An aspartate near the end of a helix stood out on this face of the target, the small ribosomal subunit protein bS6 from Alphaproteobacteria. Just past it, the chain turned through a glycine loop into a strand, and the starting antibody Fv lay across all three elements. Every structure and every effect on binding described here came from computation, with nothing measured at the bench.

Target sequence: MPLYEHVFISRQDLSGAQAESLVEHFGTVLSDNGGKVVDTEYWGVKTMAYKINKNRKGHYAYMRTDAPSDAVQEMERLMRLHDDVMRVLTIKVDEHQEGPSIQMQKRDEREDRRRERR

Starting Fv: VH: EVQLVESGGGLVQPGGSLRLSCAASGFTFSDYGIHWVRQAPGKGLEWVAATVVRSGFATYADSVKGRFTISADTSKNTAYLQMNSLRAEDTAVYYCARRDTSPPSGMDYWGQGTLVTVSS VL: DIQMTQSPSSLSASVGDRVTITCRASQSVLRYLAWYQQKPGKAPKLLIYSASTLQSGVPSRFSGSRSGTDFTLTISSLQPEDFATYYCQQYSGGKTFGQGTKVEIK

Here is the predicted structure of the unmutated complex.
Amino acid sequence: MPLYEHVFISRQDLSGAQAESLVEHFGTVLSDNGGKVVDTEYWGVKTMAYKINKNRKGHYAYMRTDAPSDAVQEMERLMRLHDDVMRVLTIKVDEHQEGPSIQMQKRDEREDRRRERR
Amino acid sequence: EVQLVESGGGLVQPGGSLRLSCAASGFTFSDYGIHWVRQAPGKGLEWVAATVVRSGFATYADSVKGRFTISADTSKNTAYLQMNSLRAEDTAVYYCARRDTSPPSGMDYWGQGTLVTVSS
Amino acid sequence: DIQMTQSPSSLSASVGDRVTITCRASQSVLRYLAWYQQKPGKAPKLLIYSASTLQSGVPSRFSGSRSGTDFTLTISSLQPEDFATYYCQQYSGGKTFGQGTKVEIK
């Protein structure tokens, strides 16, 4: 099956827990349509380049998937219809990287610097 | 008040066909997935097939692909499992169950099961 | 396919005992795991979904946890009505049940 990476952005006024629940929801949509969610990451609240529906920030979520294109299209369709989802990006990839994404590596490095300052 | 009622089980010879029905009531049928899960005598649970009622998308276990077809009729609030080319190893109690994906949940309501016996 | 290996296959315990059942996935299933209880002659009953979320109406003595690909169902104080077979099921890719764990009350 083809491999994909996804980023979607949800409304900033959600809690972190609500944003993570959306990742689980869309992962279940994918699996119900014959796909598999290989990994997910929650990148936290980040500033967007432009406002979307009066929001300047959003919850960024990342998914690595192994799925038929029909399953991805259905998940994307539902993401774009969801009241809390502002942006969806999907790219097809040749292989999934192992371990955390560059975004998660940057978070871990910032946490290590904070601990060292103490 | 949520109910799922299976019917259509019985005795059939190898190579034969049966159609199971799963009549649903007490909930909005089109908002759910319908799953068939079977249990051979004295054995564990085995997932068989599922359909997303709204879209009609269907998935199957490898053991039944090409032989079984799941479908749903929203006008009758009923799901079906068409079983062709039946084999002795298909002998089981067949359950239907629903699964809500918004919010995510497991299979929260099950029918009583219907027995399918495949024997000469 | 994703295989789910349950342990133990059976156990015997007294009323009031803490009972732990484990399920190991052959590859990551994230949190897409449910636990079911089945009594003889009955359909399965959903106990837990999303690894640790208790289904409505299920007693609080039941709990679930995840560590990587290892999942645990715990009954904190076993009751006579908990005599049953328990199944885990992953729903990350496909839908695969574990082989079951039979809990017998002494």
């Amino acid at each position: 099956m083809p491999l994909y990476e996804h980023v979607f952005i949800s409304r900033q006024d959600l809690s972190g827990a609500q944003a993570e629940s959306l990742v689980e929801h869309f992962g279940t949509v994918l699996s119900d349509n014959g796909g598999k969610v290989v990994d997910t990451e929650y990148w936290g609240v980040k500033t967007m380049a432009y406002k979307i529906n009066k929001n300047r920030k959003g919850h960024y979520a990342y998914m690595r998937t192994d799925a038929p294109s029909d399953a991805v299209q259905e998940m994307e369709r539902l993401m774009r219809l969801h009241d809390d989802v502002m942006r969806v990006l999907t790219i097809k990839v040749d292989e999934h990287q192992e371990g955390p994404s560059i975004q998660m590596q940057k978070r871990d490095e910032r946490e290590d610097r904070r601990r060292e300052r103490r | 008040e949520v109910q799922l009622v299976e019917s259509g089980g019985g005795l059939v010879q190898p190579g034969g066909s049966l159609r199971l029905s799963c009549a649903a009531s007490g909930f909005t049928f089109s908002d759910y997935g319908i799953h068939w899960v079977r249990q051979a005598p004295g054995k564990g649970l085995e997932w068989v097939a599922a359909t997303v009622v709204r879209s009609g998308f269907a998935t199957y276990a490898d053991s039944v692909k090409g032989r079984f077809t799941i479908s749903a009729d929203t006008s009758k609030n009923t799901a079906y499992l068409q079983m062709n080319s039946l084999r002795a190893e298909d002998t089981a109690v067949y359950y239907c169950a629903r699964r809500d994906t918004s919010p995510p949940s497991g299979m929260d309501y099950w029918g009583q099961g219907t027995l399918v016996t495949v024997s000469s | 396919d994703i295989q789910m290996t349950q342990s133990p296959s059976s156990l015997s315990a007294s009323v009031g005992d803490r009972v732990t059942i484990t399920c190991r996935a052959s590859q990551s299933v994230l949190r897409y795991l449910a636990w079911y209880q089945q009594k003889p002659g009955k359909a399965p009953k959903l106990l837990i979904y999303s690894a640790s979320t208790l289904q409505s109406g299920v007693p609080s003595r039941f709990s679930g946890s995840r560590s990587g690909t290892d999942f645990t169902l715990t009954i904190s104080s076993l009751q006579p009505e908990d005599f049953a077979t328990y199944y885990c099921q992953q729903y990350s890719g496909g839908k695969t049940f574990g082989q079951g764990t039979k809990v017998e009350i002494k």

Residues are numbered sequentially along each chain. Antibody residues are labelled heavy or light, and all others belong to the target.

The aspartate, Asp32, formed salt bridges with heavy Arg99 and light Lys95, while heavy Val52 packed against it. Further back along the helix, heavy Pro104 rested on Glu24 and His25, and light Ser50 hydrogen-bonded to Glu24. Heavy Phe57 covered Asn33 and Gly34, and the light chain reached over the strand from Lys36 to Asp39.

The first mutant carried heavy p.Ser102Arg/light p.Leu30Val. The serine had only grazed His25, and the leucine had packed on Val37 and Asp39. The result was a large predicted gain, and the mutant became the current lead. Heavy Arg102 made a backbone hydrogen bond to His25, light Val30 kept the Asp39 contact, and light Ser92 gained hydrogen bonds to the Val37 backbone. The shorter valine may have let the light chain settle against the strand, although the two mutations were not tested separately.

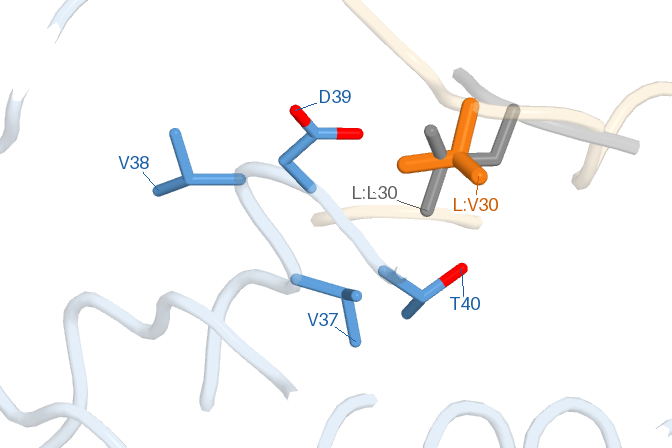
Light p.Leu30Val beside Val37, Val38, Asp39 and Thr40, with the old side chain in gray, the new one in orange and target residues in blue. In every panel, a dashed line is a polar contact in that particular model; a bond that most other predictions lack is treated as absent in the text.

Heavy p.Arg102Ser/light p.Gly94Leu removed the arginine bonded to His25 and replaced a glycine that brushed Gly35. The prediction was essentially unchanged, and the current lead stayed. Heavy Ser102 hardly reached His25, and light Leu94 found no stable partner. Light Ser92 traded a bond to Val37 for contacts with Lys36, which light Gln27 no longer packed against. Unless the mutations offset each other, the arginine was contributing little.

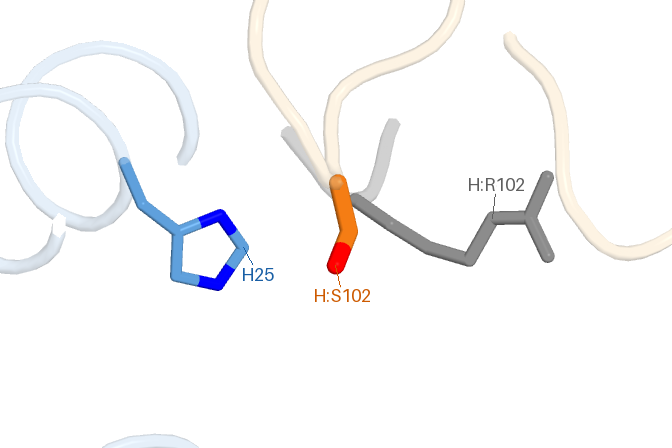
Heavy p.Arg102Ser beside His25.

In heavy p.Arg102Tyr/light p.Tyr91Asn, the same arginine was changed along with a tyrosine that made a backbone hydrogen bond to Ser31. This mutant underperformed badly in silico and was dropped. Yet heavy Tyr102 packed on His25 and hydrogen-bonded to His82, light Asn91 retained the Ser31 bond, and light Val30 reached Thr40. The contacts did not explain the loss, though the light-chain ring might have been supporting the surrounding loops.

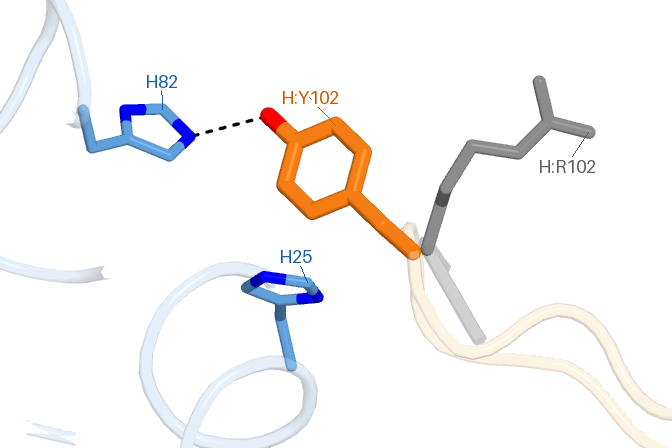
Heavy p.Arg102Tyr beside His25 and His82.

Next came heavy p.Ala58Pro/heavy p.Arg102Ser/light p.Tyr32Phe. The alanine had no steady contact with the target, the arginine had its bond to His25, and the tyrosine lay on Glu24, Gly27 and Val37. The combination came out behind in the prediction and was not kept. Light Phe32 preserved the tyrosine's packing, heavy Ser102 again barely met His25, and heavy Pro58 stayed clear of the target. Since serine had been tolerated before, a proline distorting CDR-H2 was a plausible but unproven cause.

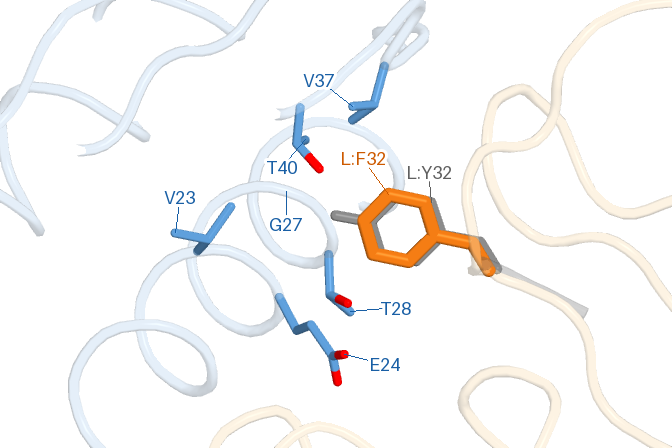
Light p.Tyr32Phe among Val23, Glu24, Gly27, Thr28, Val37 and Thr40.

Heavy p.Phe57Leu/light p.Ser28Ala/light p.Gly93Ser altered the ring on Asn33, a serine skimming Val37 and Val38, and a glycine lying loosely against Gly35 and Lys36. A large predicted loss followed, leaving the current lead in place. No reliable binding pose emerged, so there were no new contacts to read. A side chain at light position 93 could have crowded the target's loop, but any of the three mutations might have been responsible.

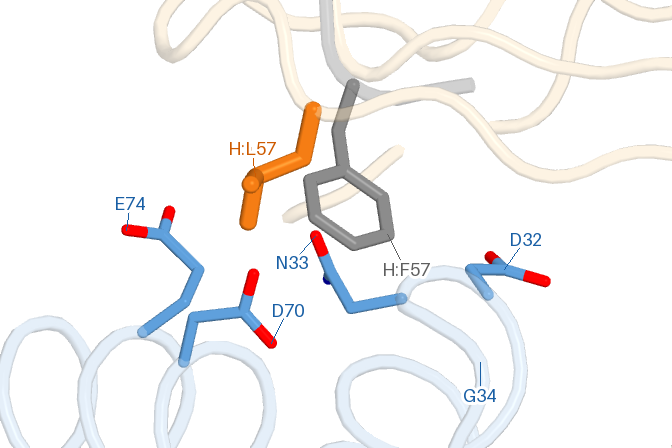
Heavy p.Phe57Leu near Asp32, Asn33, Gly34, Asp70 and Glu74.

Heavy p.Arg99Tyr/heavy p.Pro104Ile/light p.Tyr32Ile involved the arginine paired with Asp32, the proline on Glu24 and His25, and the ring over Glu24, Gly27 and Val37. Together they were predicted to diminish binding sharply, and none was retained. The Fv could not be placed with confidence. Giving up a positive charge, a rigid proline and a flat ring at once probably removed too much of the fit to the helix.

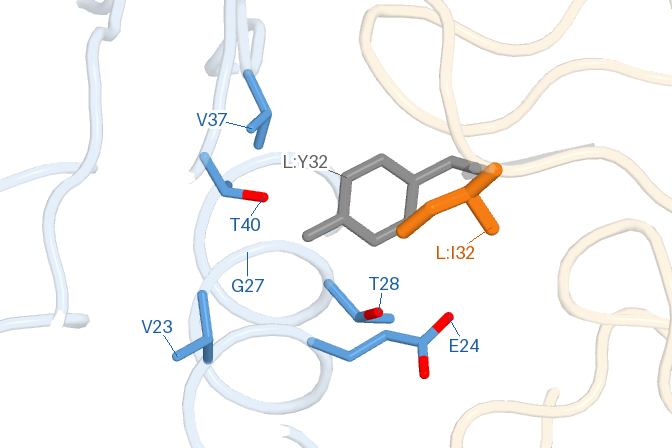
Light p.Tyr32Ile, overlaid on the earlier design's pose, among Val23, Glu24, Gly27, Thr28, Val37 and Thr40.

With heavy p.Val52Thr/light p.Ser92Ile, the residues replaced were a valine at the fringe of Asp32 and Asn33 and a serine hydrogen-bonded to the Val37 backbone. The mutant fell far behind in the prediction and was set aside. Its pose was also uncertain. A branched isoleucine may have been too bulky where the two backbones met, or threonine too polar for the valine's place.

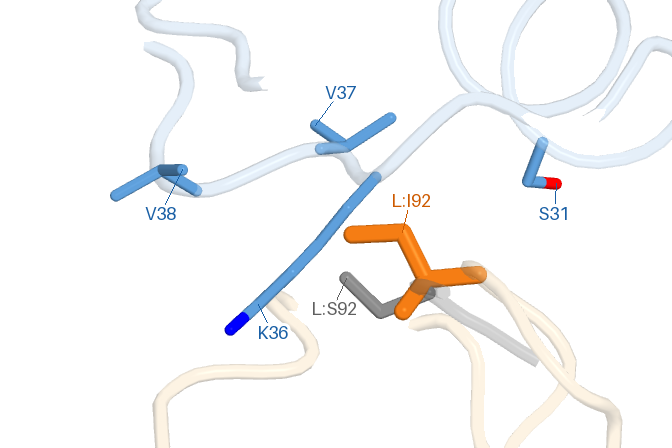
Light p.Ser92Ile, overlaid on the earlier design's pose, beside Ser31, Lys36, Val37 and Val38.

Heavy p.Arg99Lys/heavy p.Arg102Thr exchanged the arginines that engaged Asp32 and His25, respectively. The predicted loss was large, and the current lead stood. Heavy Lys99 still formed the salt bridge, heavy Thr102 scarcely touched His25, and light Gln27 lost its packing on Lys36. Charge alone may not have sufficed at position 99, since arginine's planar guanidinium can hold a carboxylate in a way lysine cannot. The threonine could also have contributed.

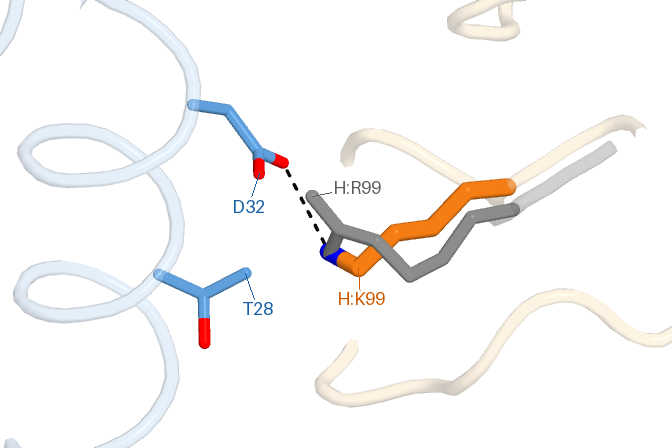
Heavy p.Arg99Lys beside Thr28 and Asp32.

Heavy p.Pro103Phe/light p.Tyr32Phe combined a change to a proline at the edge of His25 with another try at the ring on Glu24, Gly27 and Val37. This mutant outperformed the current lead in silico and replaced it. Light Phe32 packed as the tyrosine had, and heavy Phe103 remained peripheral. Light Val30 gained Thr40, while heavy Arg102 lost its bond to His25. The hydroxyl thus seemed dispensable, but these small shifts did not reveal which mutation helped.

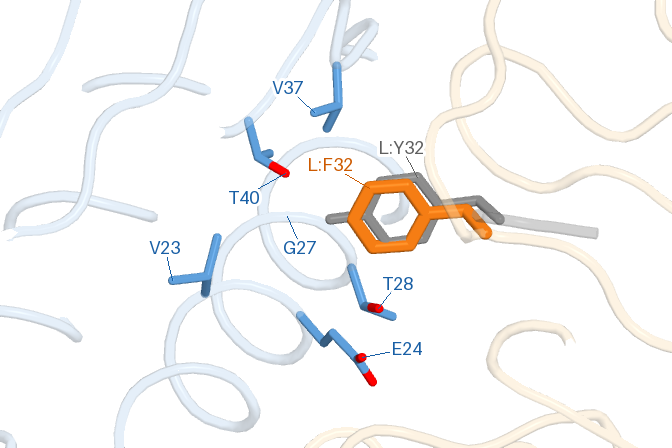
Light p.Tyr32Phe with Val23, Glu24, Gly27, Thr28, Val37 and Thr40 around it.

The surroundings of Asp32 changed in heavy p.Thr59Leu/heavy p.Arg99His/light p.Lys95Leu. The threonine had skirted Asp32, Asn33 and Gly34, the arginine made its salt bridge, and the lysine by then only brushed Ser31 and Asp32. The mutant underperformed by a wide margin in silico and was discarded. Heavy Leu59 packed on Gly34, heavy His99 packed on Thr28 and hydrogen-bonded to Asp32, and light Leu95 lost contact. Light Gln27 also lost a hydrogen bond to Lys36, where light Ser28 gained one. A largely neutral histidine and extra packing probably could not replace the positive charge around the aspartate.

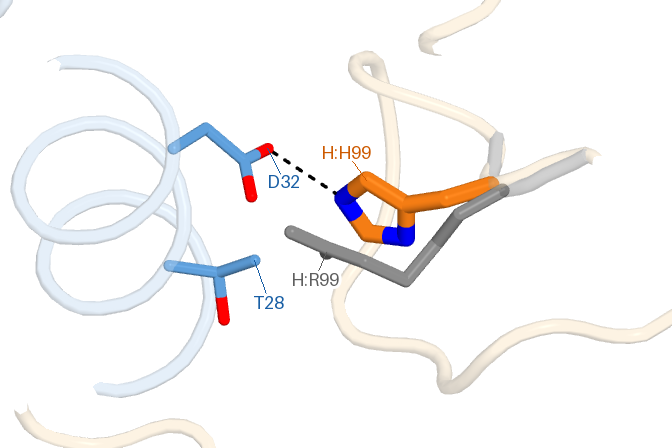
Heavy p.Arg99His beside Thr28 and Asp32.

Heavy p.Phe57Gly/light p.Tyr91Phe took away the ring on Asn33 and the hydroxyl of the tyrosine bonded to Ser31. It gave a predicted loss and was not carried forward. Light Phe91 kept the backbone bond, but heavy Gly57 made only marginal contact with Asn33, and heavy Thr59 now packed on Gly34. Uncovering the end of the helix was the likelier cost, though the missing hydroxyl could not be excluded.

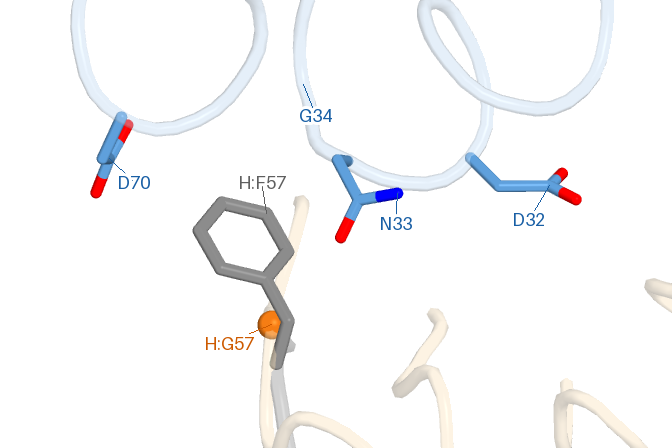
Heavy p.Phe57Gly near Asp32, Asn33, Gly34 and Asp70.

In heavy p.Thr59Lys/heavy p.Pro104His, the threonine bordering Asp32 to Gly34 changed together with the proline on Glu24 and His25. Predicted binding dropped steeply, so the current lead remained. Heavy Lys59 found no lasting contact, and heavy His104 packed on and hydrogen-bonded to Glu24 but no longer rested on His25. The proline may have been holding CDR-H3 in shape, a job that a new polar bond would not do.

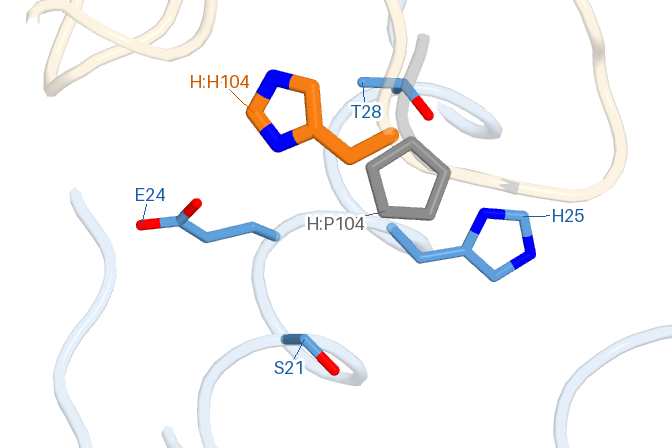
Heavy p.Pro104His beside Ser21, Glu24, His25 and Thr28.

Heavy p.Phe103Asn/light p.Arg31Lys replaced residues that only grazed His25 and Glu24, respectively. The mutant came out level in the prediction and was not adopted. Light Lys31 packed on Glu24 and formed a salt bridge with it, heavy Asn103 stayed peripheral, and heavy Arg102 recovered its His25 bond. An exposed ion pair often gains little over contact with water, which may explain the flat result. Position 103 apparently did not require a ring.

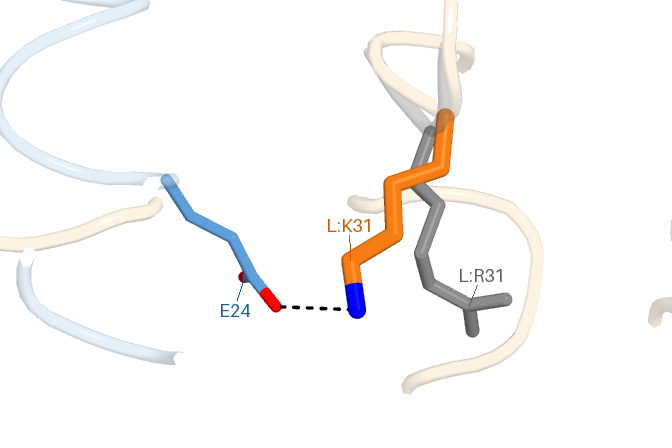
Light p.Arg31Lys beside Glu24.

Heavy p.Val52Glu/heavy p.Pro104Lys/light p.Val30Tyr changed the valine next to Asp32, the proline on Glu24 and His25, and the valine on Val37, Asp39 and Thr40. These mutations were predicted to diminish binding severely and were rejected. No dependable pose was found. Glutamate might have repelled Asp32, lysine loosened CDR-H3, or tyrosine crowded the strand, and their effects could not be separated.

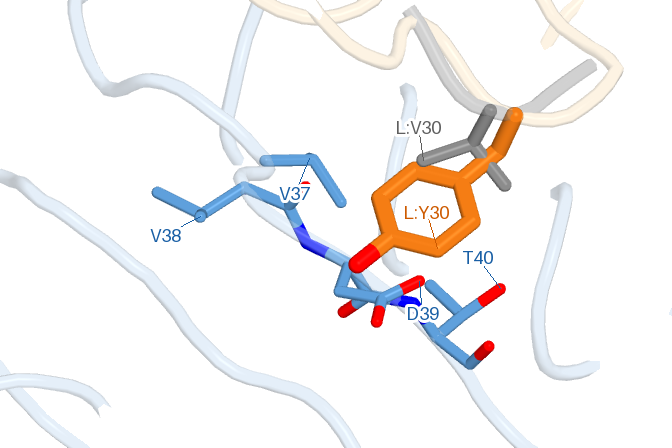
Light p.Val30Tyr, overlaid on the earlier design's pose, beside Val37, Val38, Asp39 and Thr40.

Heavy p.Val52Ile/heavy p.Phe57Arg/light p.Ser92Ala revisited the valine just touching Asp32, the ring on Asn33 and the serine bonded to Val37. The set was predicted to boost binding and became the current lead. Heavy Ile52 packed on Asp32. Heavy Arg57 still packed on Asn33, while adding a hydrogen bond to its backbone and a salt bridge to Asp70. Light Ala92 kept the backbone-to-backbone bond with Val37 without a hydroxyl. Closer packing and the reach to a neighboring acidic residue plausibly explained the gain, though no mutation was isolated.

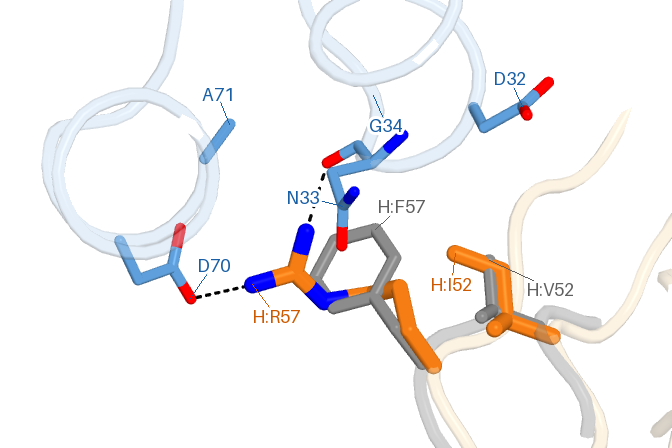
Heavy p.Phe57Arg/heavy p.Val52Ile near Asp32, Asn33, Gly34, Asp70 and Ala71.

That mutant was the best of the run, coming out far ahead of the start in the prediction, with a confidently modelled interface. It carried heavy p.Val52Ile/p.Phe57Arg/p.Ser102Arg/p.Pro103Phe and light p.Leu30Val/p.Tyr32Phe/p.Ser92Ala.

Final Fv: VH: EVQLVESGGGLVQPGGSLRLSCAASGFTFSDYGIHWVRQAPGKGLEWVAATIVRSGRATYADSVKGRFTISADTSKNTAYLQMNSLRAEDTAVYYCARRDTRFPSGMDYWGQGTLVTVSS VL: DIQMTQSPSSLSASVGDRVTITCRASQSVVRFLAWYQQKPGKAPKLLIYSASTLQSGVPSRFSGSRSGTDFTLTISSLQPEDFATYYCQQYAGGKTFGQGTKVEIK

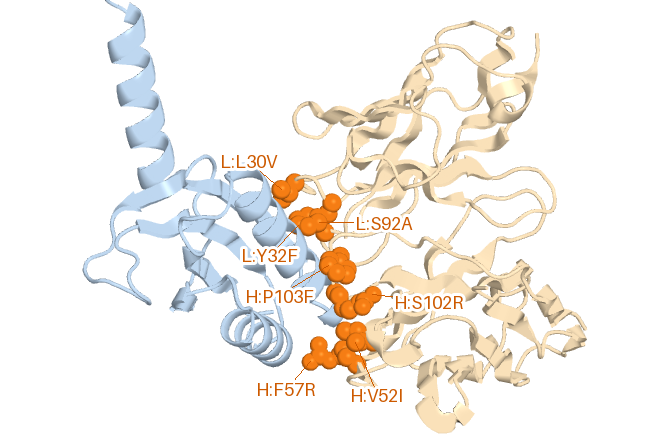
The whole final complex, with the target in pale blue, the Fv in pale orange and the side chains that differ from the start as orange spheres.

Overall, the predictions favored surrounding Asp32 with arginine at heavy 99, lysine at light 95 and an aliphatic side chain at heavy 52, with another arginine at heavy 57 spanning Asn33 and Asp70. Along the helix they favored proline at heavy 104 against Glu24 and His25, an aromatic ring at light 32 over Gly27, and tyrosine at light 91 by Ser31. The strand was best matched by compact residues: valine at light 30, and alanine or serine at light 92, where the backbones paired. Heavy 102 and 103 appeared more tolerant.

The changes to avoid, bearing in mind that all were tested in combination, were replacing heavy Arg99 or Pro104, putting a polar or acidic residue at heavy 52, shrinking heavy 57, and adding bulk against the strand. An extra hydrogen bond or salt bridge did not by itself guarantee a predicted gain.